# Minibinder mutations at a bacterial sigma factor interface

The target was a bacterial RNA polymerase sigma factor 70 region 4 type 2 domain-containing protein.

Target sequence: MLAAKEQAFIDLHNQHSARVYRYIACRINDRHRAEELAADVFRIVWEKQPAEPPGIGWLLATARNLLGNEYRGRRRRQELVDRLKEEARSQVPGPDTDERTAVADVLVKLREQDREVLMLSYWDDLTTAELAQTLGCSSSAAAVRLHRARRAFSKAAPAHLMTERKD

Starting binder sequence: MRPRNLFEQAEALALEIVREALRKNSPSSFFRAKEFVSRFIRFKYRLLEDIFGSPYSSERYRELMRAIRESKNVEELLELFEEFIRR

A model of the two together, with the target as the first chain:
Amino acid sequence: MLAAKEQAFIDLHNQHSARVYRYIACRINDRHRAEELAADVFRIVWEKQPAEPPGIGWLLATARNLLGNEYRGRRRRQELVDRLKEEARSQVPGPDTDERTAVADVLVKLREQDREVLMLSYWDDLTTAELAQTLGCSSSAAAVRLHRARRAFSKAAPAHLMTERKD
Amino acid sequence: MRPRNLFEQAEALALEIVREALRKNSPSSFFRAKEFVSRFIRFKYRLLEDIFGSPYSSERYRELMRAIRESKNVEELLELFEEFIRR
């Protein structure tokens, strides 16, 4: 019935909208656009009319696809701008501040794929099954990736992180 | 200036959300700010606990999360978050 489908959609949106927005907003430096893309995720759910409400893993996989489309469009615009740019440039590498936490320092050292898996699991609060669905891989592959990422973090971490709080 | 990694983007976003809540001073912007700050703190402590099993950090975590939940305005929330990210 239409009223029941409308209520189920409202419930789905209330349940997941903050997580979907948070995921997108961290991956695109344009918060207005992030709001639009988040709305598009839920518009796609409404249009597809699934028999069962999708879980967060499906929603984030959809968001990932929309982000891919967004970046392809931006890359084309950037290529036009790049043809007009000066080729000579200088870079000043290094951290922006000395006040970064010990956790932040370790995360900076990790490979991007390890950092991403930790963020999905602990920042986006995903189970291993939800991580697998978001990444488009098997649950066993997701578990292996998560184990590798945790191990990489542990190996990069200074000793004082392993045992106690500091003043 | 180098591009921000995903964690640094999350830090910057959380701070922007809190500062926007200060400007808007609305219940919905305050709720969103609380959620982002809480997620950032939870990320740090859950990651450390899961990897290292750090029992001392559990007490500090509970204190911080309580302070966040009980905060009455955006100014308190901003102070807690700015102090947290500098440690």
């Amino acid at each position: 019935m239409l009223a029941a489908k409308e209520q189920a959609f409202i419930d789905l949106h209330n349940q997941h909208s903050a997580r979907v927005y948070r995921y997108i907003a961290c991956r695109i430096n344009d918060r207005h656009r992030a709001e639009e893309l988040a709305a598009d995720v839920f518009r796609i759910v409404w249009e597809k009319q699934p028999a069962e409400p999708p879980g967060i893993g499906w929603l984030l996989a959809t968001a990932r696809n929309l982000l891919g489309n967004e970046y392809r469009g931006r890359r084309r615009r950037q290529e036009l701008v790049d043809r007009l740019k000066e080729e000579a440039r200088s870079q000043v590498p290094g951290p922006d501040t000395d006040e970064r936490t010990a956790v932040a320092d370790v995360l900076v050292k990790l490979r991007e794929q390890d950092r991403e898996v930790l963020m999905l699991s602990y920042w986006d609060d995903l189970t291993t099954a939800e991580l697998a669905q978001t990444l488009g891989c098997s649950s066993s592959a997701a578990a292996v990736r998560l184990h590798r990422a945790r191990r990489a973090f542990s190996k990069a971490a200074p000793a004082h992180l392993m045992t106690e709080r500091k003043d | 200036m180098r591009p921000r990694n995903l964690f640094e983007q999350a830090e910057a976003l959380a701070l922007e959300i809190v500062r926007e809540a200060l400007r808007k001073n609305s219940p919905s912007s305050f709720f969103r700010a609380k959620e982002f700050v809480s997620r950032f703190i939870r990320f740090k402590y859950r990651l450390l606990e899961d990897i290292f099993g750090s029992p001392y950090s559990s007490e500090r975590y509970r204190e911080l999360m309580r302070a966040i939940r009980e905060s009455k305005n955006v100014e308190e929330l901003l102070e807690l978050f700015e102090e947290f990210i500098r440690r």

Nothing here was measured; all structures and outcomes were computed predictions.

## Helix 2 and its neighbours

Following S54→L, in the loop after the binder's helix 2, the target was predicted to be bound about as well as by the starting design. Serine had made no lasting contact, while leucine rested against target M162. This hydrophobic contact brought no evident benefit, so the starting design remained the baseline.

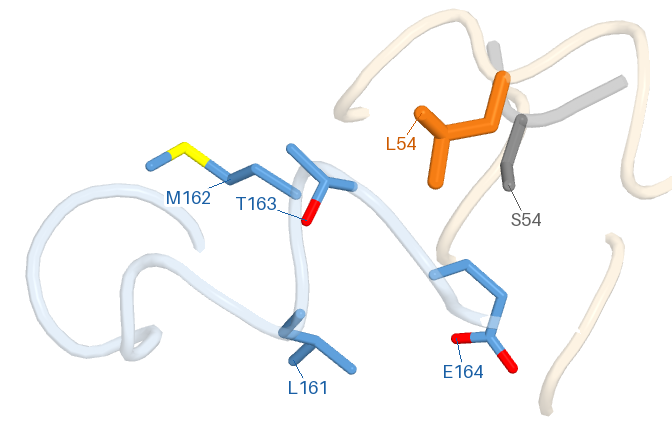
S54→L near target L161, M162, T163 and E164, with the old side chain gray, the new one orange and target residues blue. In every panel, a dashed line is a polar contact in that particular model; the discussion ignores those that don't recur across predictions.

Upon R39→A in helix 2, the complex was predicted to form more readily. The arginine had made a salt bridge with target D125 but also lay against the positive target R22. Alanine gave up the bridge and sat against target R22 and W123, while binder E16 gained a salt bridge with target R31. Relief of charge repulsion and crowding probably outweighed the lost pairing. This variant became the baseline.

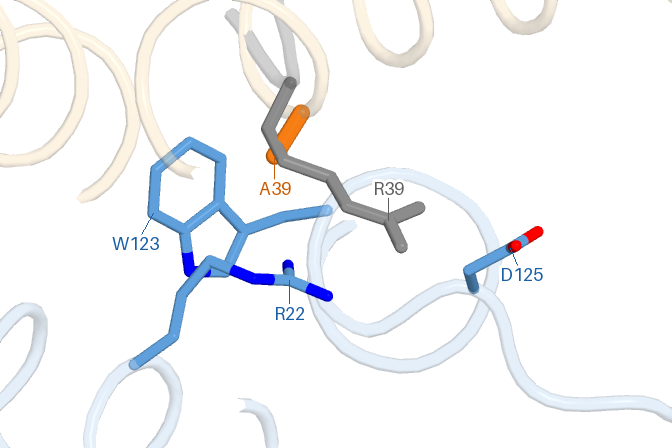
R39→A beside target R22, W123 and D125.

Predicted affinity for the L6→P + F43→L variant went up. Early in helix 1, where proline is usually tolerated, P6 kept target M119 and exchanged R27 for R115. In helix 2, L43 kept target M119 but let go of Y122 and W123, whose backbones now formed hydrogen bonds with binder R42. The smaller leucine may have made room for this, though neither mutation was tested alone. Both were carried forward.

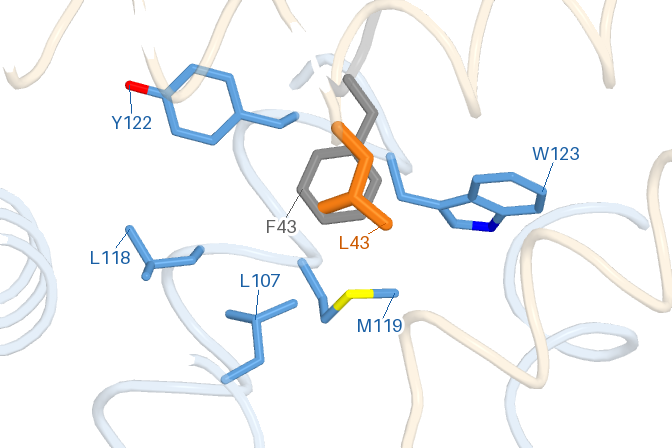
F43→L among target L107, L118, M119, Y122 and W123.

The E11→Q + R32→H + S57→N substitutions were roughly neutral for predicted affinity and were not kept. Q11 in helix 1 lost a salt bridge with target R100, and N57 in helix 3 lost a hydrogen bond to target E164. H32 in helix 2 escaped the like charge of target R31 but surrendered a salt bridge with target E35. These polar contacts may have mattered little, or their effects may have cancelled.

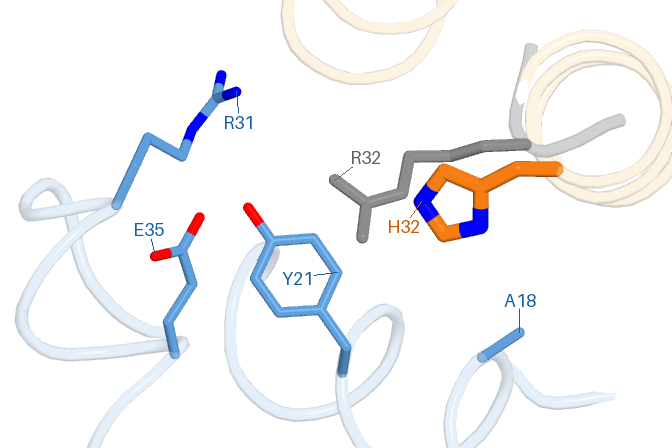
R32→H near target A18, Y21, R31 and E35.

Following Q9→A + A10→S + A39→E, the target was predicted to be bound far worse than by the baseline. In helix 1, A9 still touched target C26, but the polar S10 only grazed target W123, against which alanine had nestled. E39 left target R22 and W123 and brought its negative charge near target D125, and the binder shifted. With target charges of both signs nearby, position 39 may suit neither an acid nor a base, although this step did not isolate it.

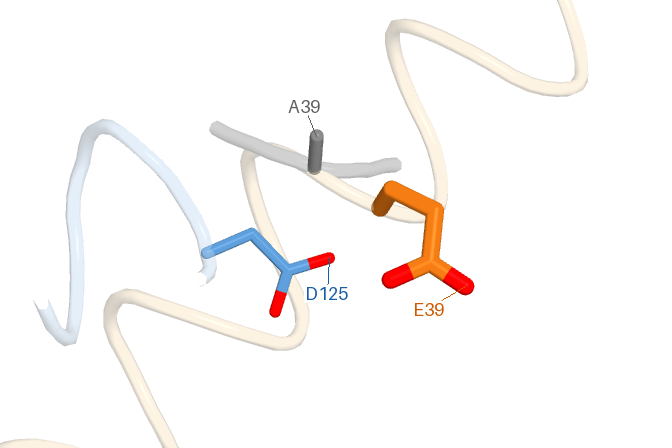
A39→E near target D125, with the old binder laid onto the new pose.

Upon R4→Y + F40→R + D50→Q, the modelled complex formed far less readily. Loop residue R4 had hardly reached the target, whereas Y4 lay against target C26 and R27 and hydrogen-bonded to the C26 backbone. In helix 2, R40 leaned on target W123, which F40 had only brushed. Q50 kept its hydrogen bond to target Y122, but a hydrogen bond replaced the salt bridge with target R150. The binder moved, so the added contacts may have come at the expense of overall fit.

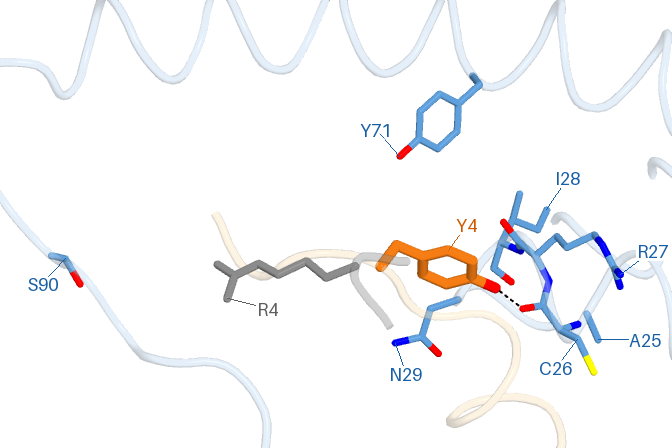
R4→Y near target A25, C26, R27, I28 and N29.

Predicted affinity for the F52→Y variant stayed about the same. At the end of helix 2, phenylalanine had covered target F153, S154, A157, L161 and M162, while tyrosine retained only S154 and M162. A hydroxyl offers little to such a largely nonpolar patch, but the contacts did not explain why the narrower footprint cost so little. The baseline kept F52.

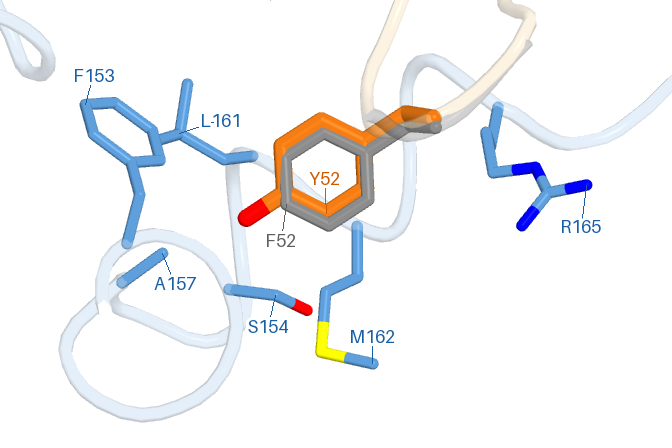
F52→Y beside target F153, S154, A157, L161 and M162.

The F36→T + L47→I substitutions in helix 2 left computed affinity essentially unchanged and were not adopted. Threonine retained target R22 and W123 but lost the ring's contact with target Y21. Isoleucine preserved the leucine's contacts with target L118, Y122 and F153 and added V103, suggesting that this hydrophobic site accepted either shape. Elsewhere, salt bridges to target R22 and R31 disappeared, while binder Q9 gained a hydrogen bond to the backbone of target I28.

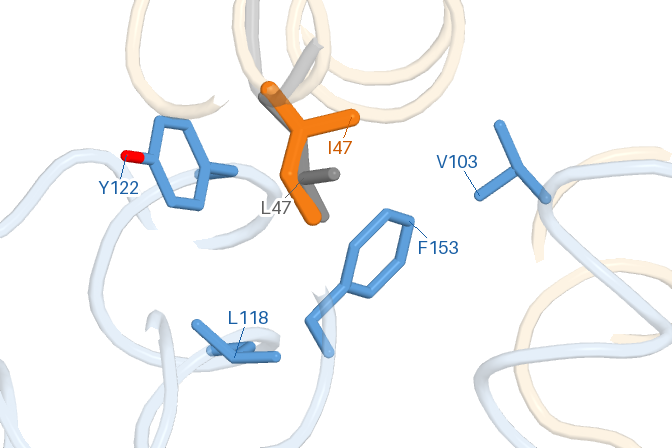
L47→I among target V103, L118, Y122 and F153.

## Helix 1, the N-terminus and the middle of helix 2

Following F7→Q in helix 1, the target was expected to be held less well than by the baseline. The phenyl ring had spanned target R100, V103, A104 and L107, whereas glutamine reached only A104 and L107. A flexible polar amide was probably a poor replacement for a broad ring on this mostly hydrophobic helix face, and F7 stayed.

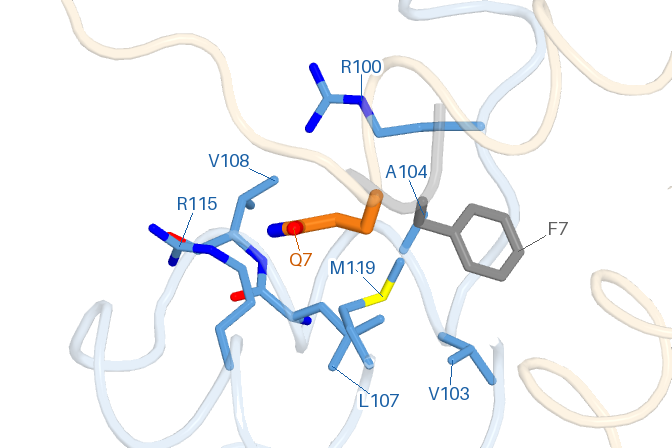
F7→Q facing target R100, V103, A104 and L107.

Upon M1→S + L13→V + I17→A, the complex was computed to form more readily. M1 had only skimmed the target, but S1 made backbone hydrogen bonds with target N29. In helix 1, the shorter V13 kept target A25 and traded C26 and R31 for W123, while A17 gave up contacts that had been marginal. Binder P3 and Q9 also engaged target I28. Smaller side chains may have let this region settle better, though no single mutation could be credited. All three entered the baseline.

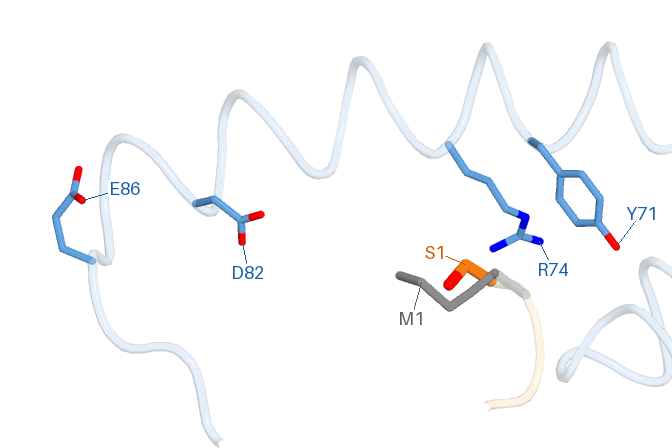
M1→S with target Y71, R74, D82 and E86.

Predicted affinity for the K44→H variant went down. The helix 2 lysine had scarcely touched target V103, whereas histidine lay against target E99 and R100. Meanwhile, binder R42 lost its hydrogen bond and packing with target Y122, and binder Q9 lost its hydrogen bond to target I28. Accommodating the ring may have disturbed more useful interactions elsewhere, and K44 was retained.

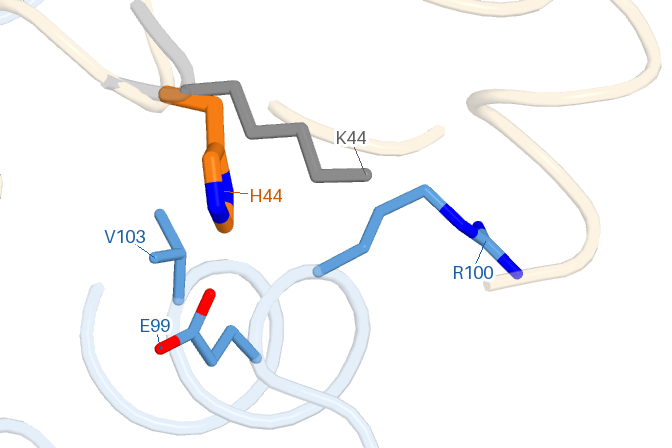
K44→H near target E99, R100 and V103.

The S1→D + R46→K substitutions had little effect on modelled affinity, leaving the baseline unchanged. D1 lost the hydrogen bonds with target N29 and only brushed target R27. In helix 2, lysine lay along target Y122 as arginine had, consistent with their similarly long side chains. The N29 hydrogen bonds therefore seemed dispensable, a caution against crediting S1 for the earlier gain.

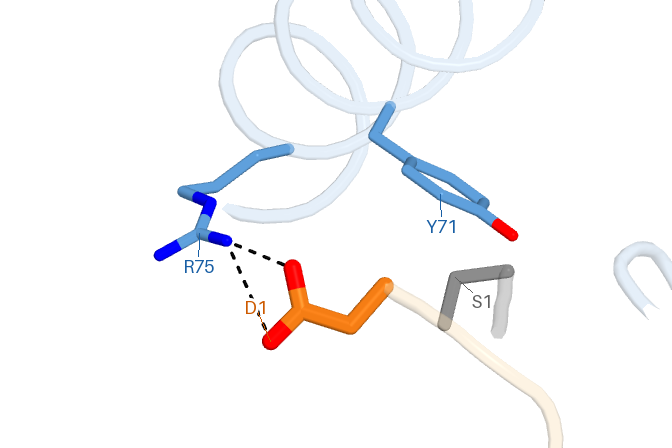
S1→D with target Y71 and R75, the old binder laid onto the new pose.

## The helix faces around target W123, F153 and A104

Following A10→L + R42→H + D50→E, binding was predicted to be far worse than with the baseline. The variant could not be placed reliably, so its contacts were unknown. Previously, A10 had sat against target W123, R42 had bonded to the backbone of target Y122 and W123 and paired with D125, and D50 had linked target Y122 and R150. Extra bulk at 10, lost reach and charge at 42, or a longer acid at 50 could each have spoiled the fit.

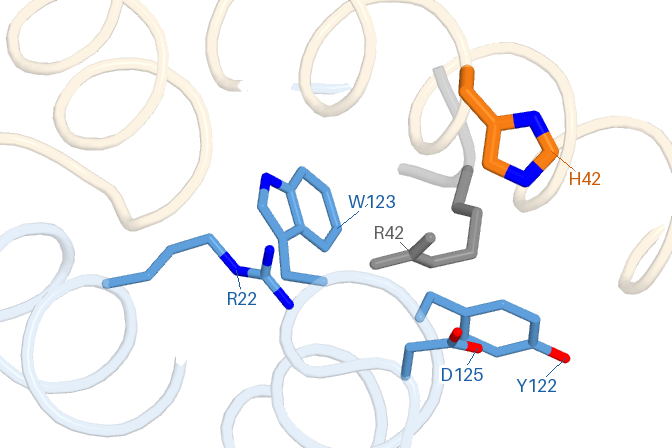
R42→H with target R22, Y122, W123 and D125.

Upon L47→I + F52→L + Y56→E, the complex was predicted to form about as readily, and the baseline stood. I47 again added target V103 to the leucine's partners. L52 lost target F153 but still covered S154, A157, L161 and M162, while E56 in helix 3 gave up the tyrosine's contact with target E164. Together with the earlier steps, this suggested that positions 47 and 52 tolerated different hydrophobic shapes.

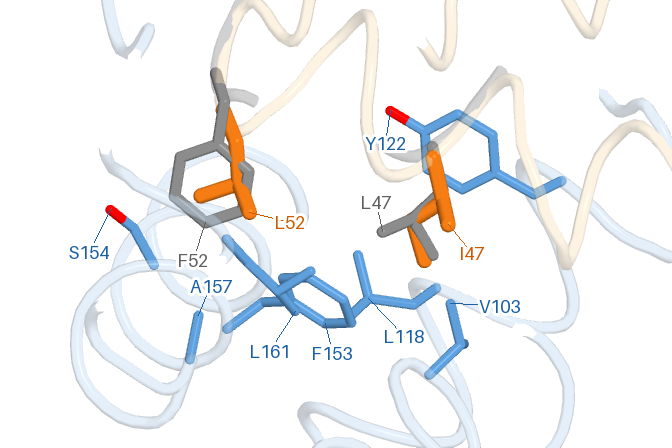
F52→L + L47→I among target V103, L118, Y122, F153, S154, A157 and L161.

Predicted affinity for the A39→P variant fell sharply. Proline kept the alanine's contact with target W123 but lost R22. The binder shifted, and its N-terminus lost interactions with target N29, Y71 and E112. Proline lacks the amide hydrogen needed within a helix, so it probably distorted helix 2, a problem that P6 would have avoided at the start of helix 1.

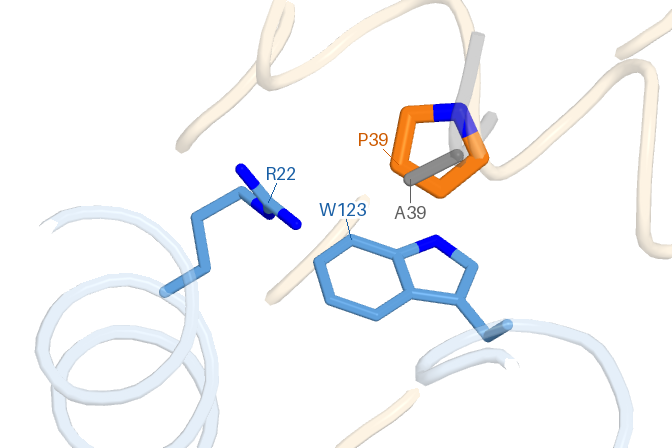
A39→P beside target R22 and W123.

The F7→L + V13→L + E16→L substitutions in helix 1 greatly reduced predicted affinity. L7 kept target V103 and A104 but exchanged L107 for R100. The restored L13 added target C26, and L16 still touched target R31 but could not form the glutamate's salt bridge. Hydrogen bonds from binder S1 and Q9 to the target backbone also disappeared. The missing ring, added bulk and lost charge were all plausible causes that this step could not separate.

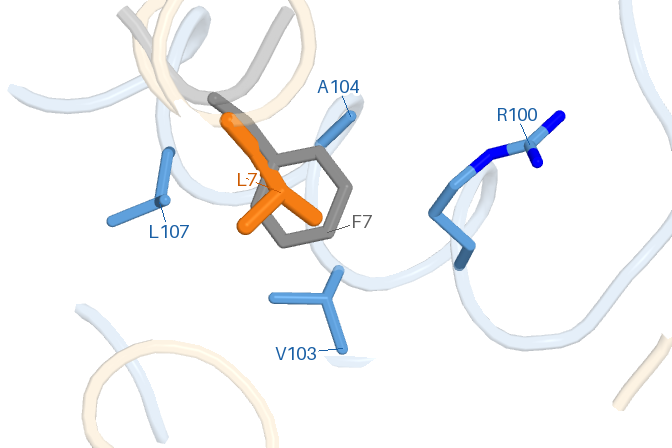
F7→L facing target R100, V103, A104 and L107.

Following P6→D + F36→Y + L47→E, the target was expected to be bound far more weakly than by the baseline. No dependable arrangement of the complex emerged. In the baseline, P6 had touched target R115 and M119, F36 had covered target A18, Y21 and R22, and L47 had sat among target L118, Y122 and F153. Burying a charge in that hydrophobic site was a likely penalty, though the other mutations may have contributed.

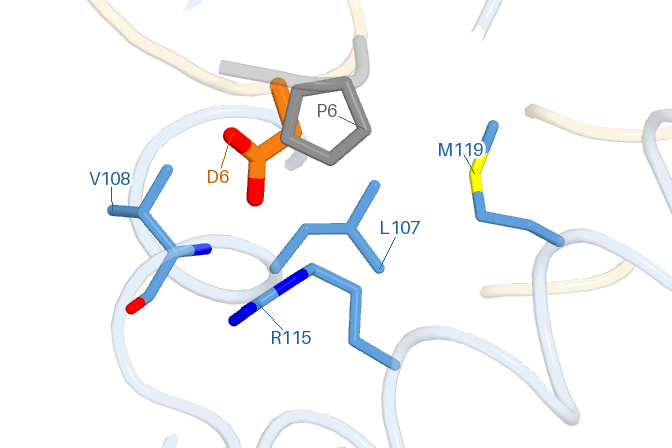
P6→D near target L107, V108, R115 and M119, with the variant laid onto the earlier design's pose.

Upon A10→F in helix 1, the modelled complex formed far less readily. Phenylalanine kept the alanine's contact with target W123 and also reached target A104, but the binder was displaced and its N-terminus lost interactions with target N29, Y71 and E112. The ring probably acted as a wedge in a space suited to a methyl group, and A10 was retained.

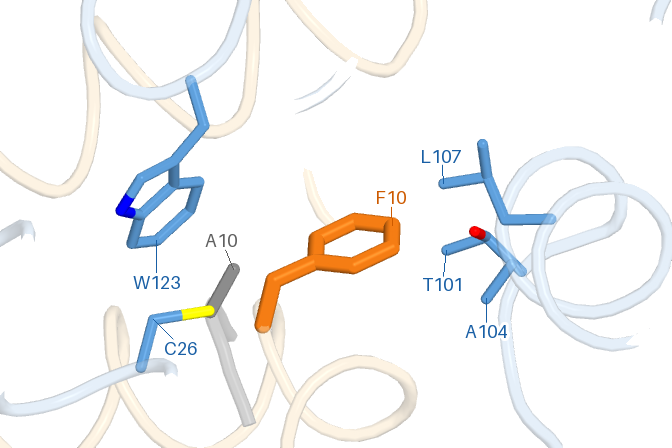
A10→F among target C26, T101, A104, L107 and W123.

## The whole interface

The best design carried M1→S + L6→P + L13→V + I17→A + R39→A + F43→L. It was predicted to bind far better than the starting design, with a confidently modelled interface.

Final binder sequence: SRPRNPFEQAEAVALEAVREALRKNSPSSFFRAKEFVSAFIRLKYRLLEDIFGSPYSSERYRELMRAIRESKNVEELLELFEEFIRR

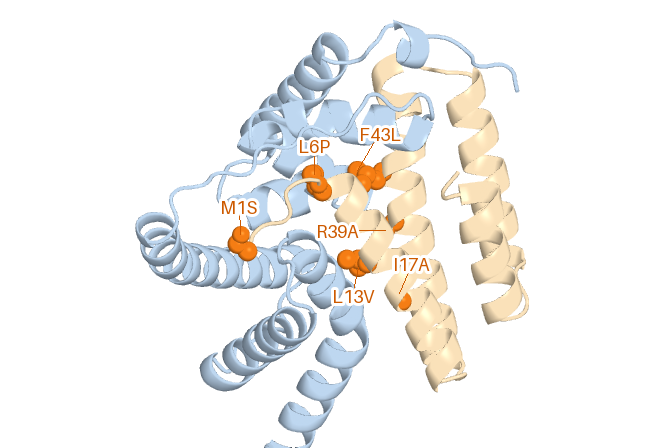
The final complex, with the target pale blue, the binder pale orange and side chains that differ from the start shown as orange spheres.

The predictions favored small nonpolar binder residues facing target W123, particularly alanine at 10 and 39. R39→A was the only gain traced to a single mutation; P6, V13 and L43 arrived in combinations. Larger hydrophobic groups suited the flanking patches: binder F7 on target V103, A104 and L107, and binder L47, L48, I51 and F52 around target F153. Isoleucine was tolerated at 47, as were leucine and tyrosine at 52.

Around this core, the favored design paired binder R42 with target D125, binder D50 with target Y122 and R150, and binder E16 and E20 with target R31, although none of these pairings was tested alone. The predictions argued against bulk at binder position 10, arginine or proline at 39, glutamine at 7 and histidine at 44. Less directly, they also argued against an acid at 39 or 47.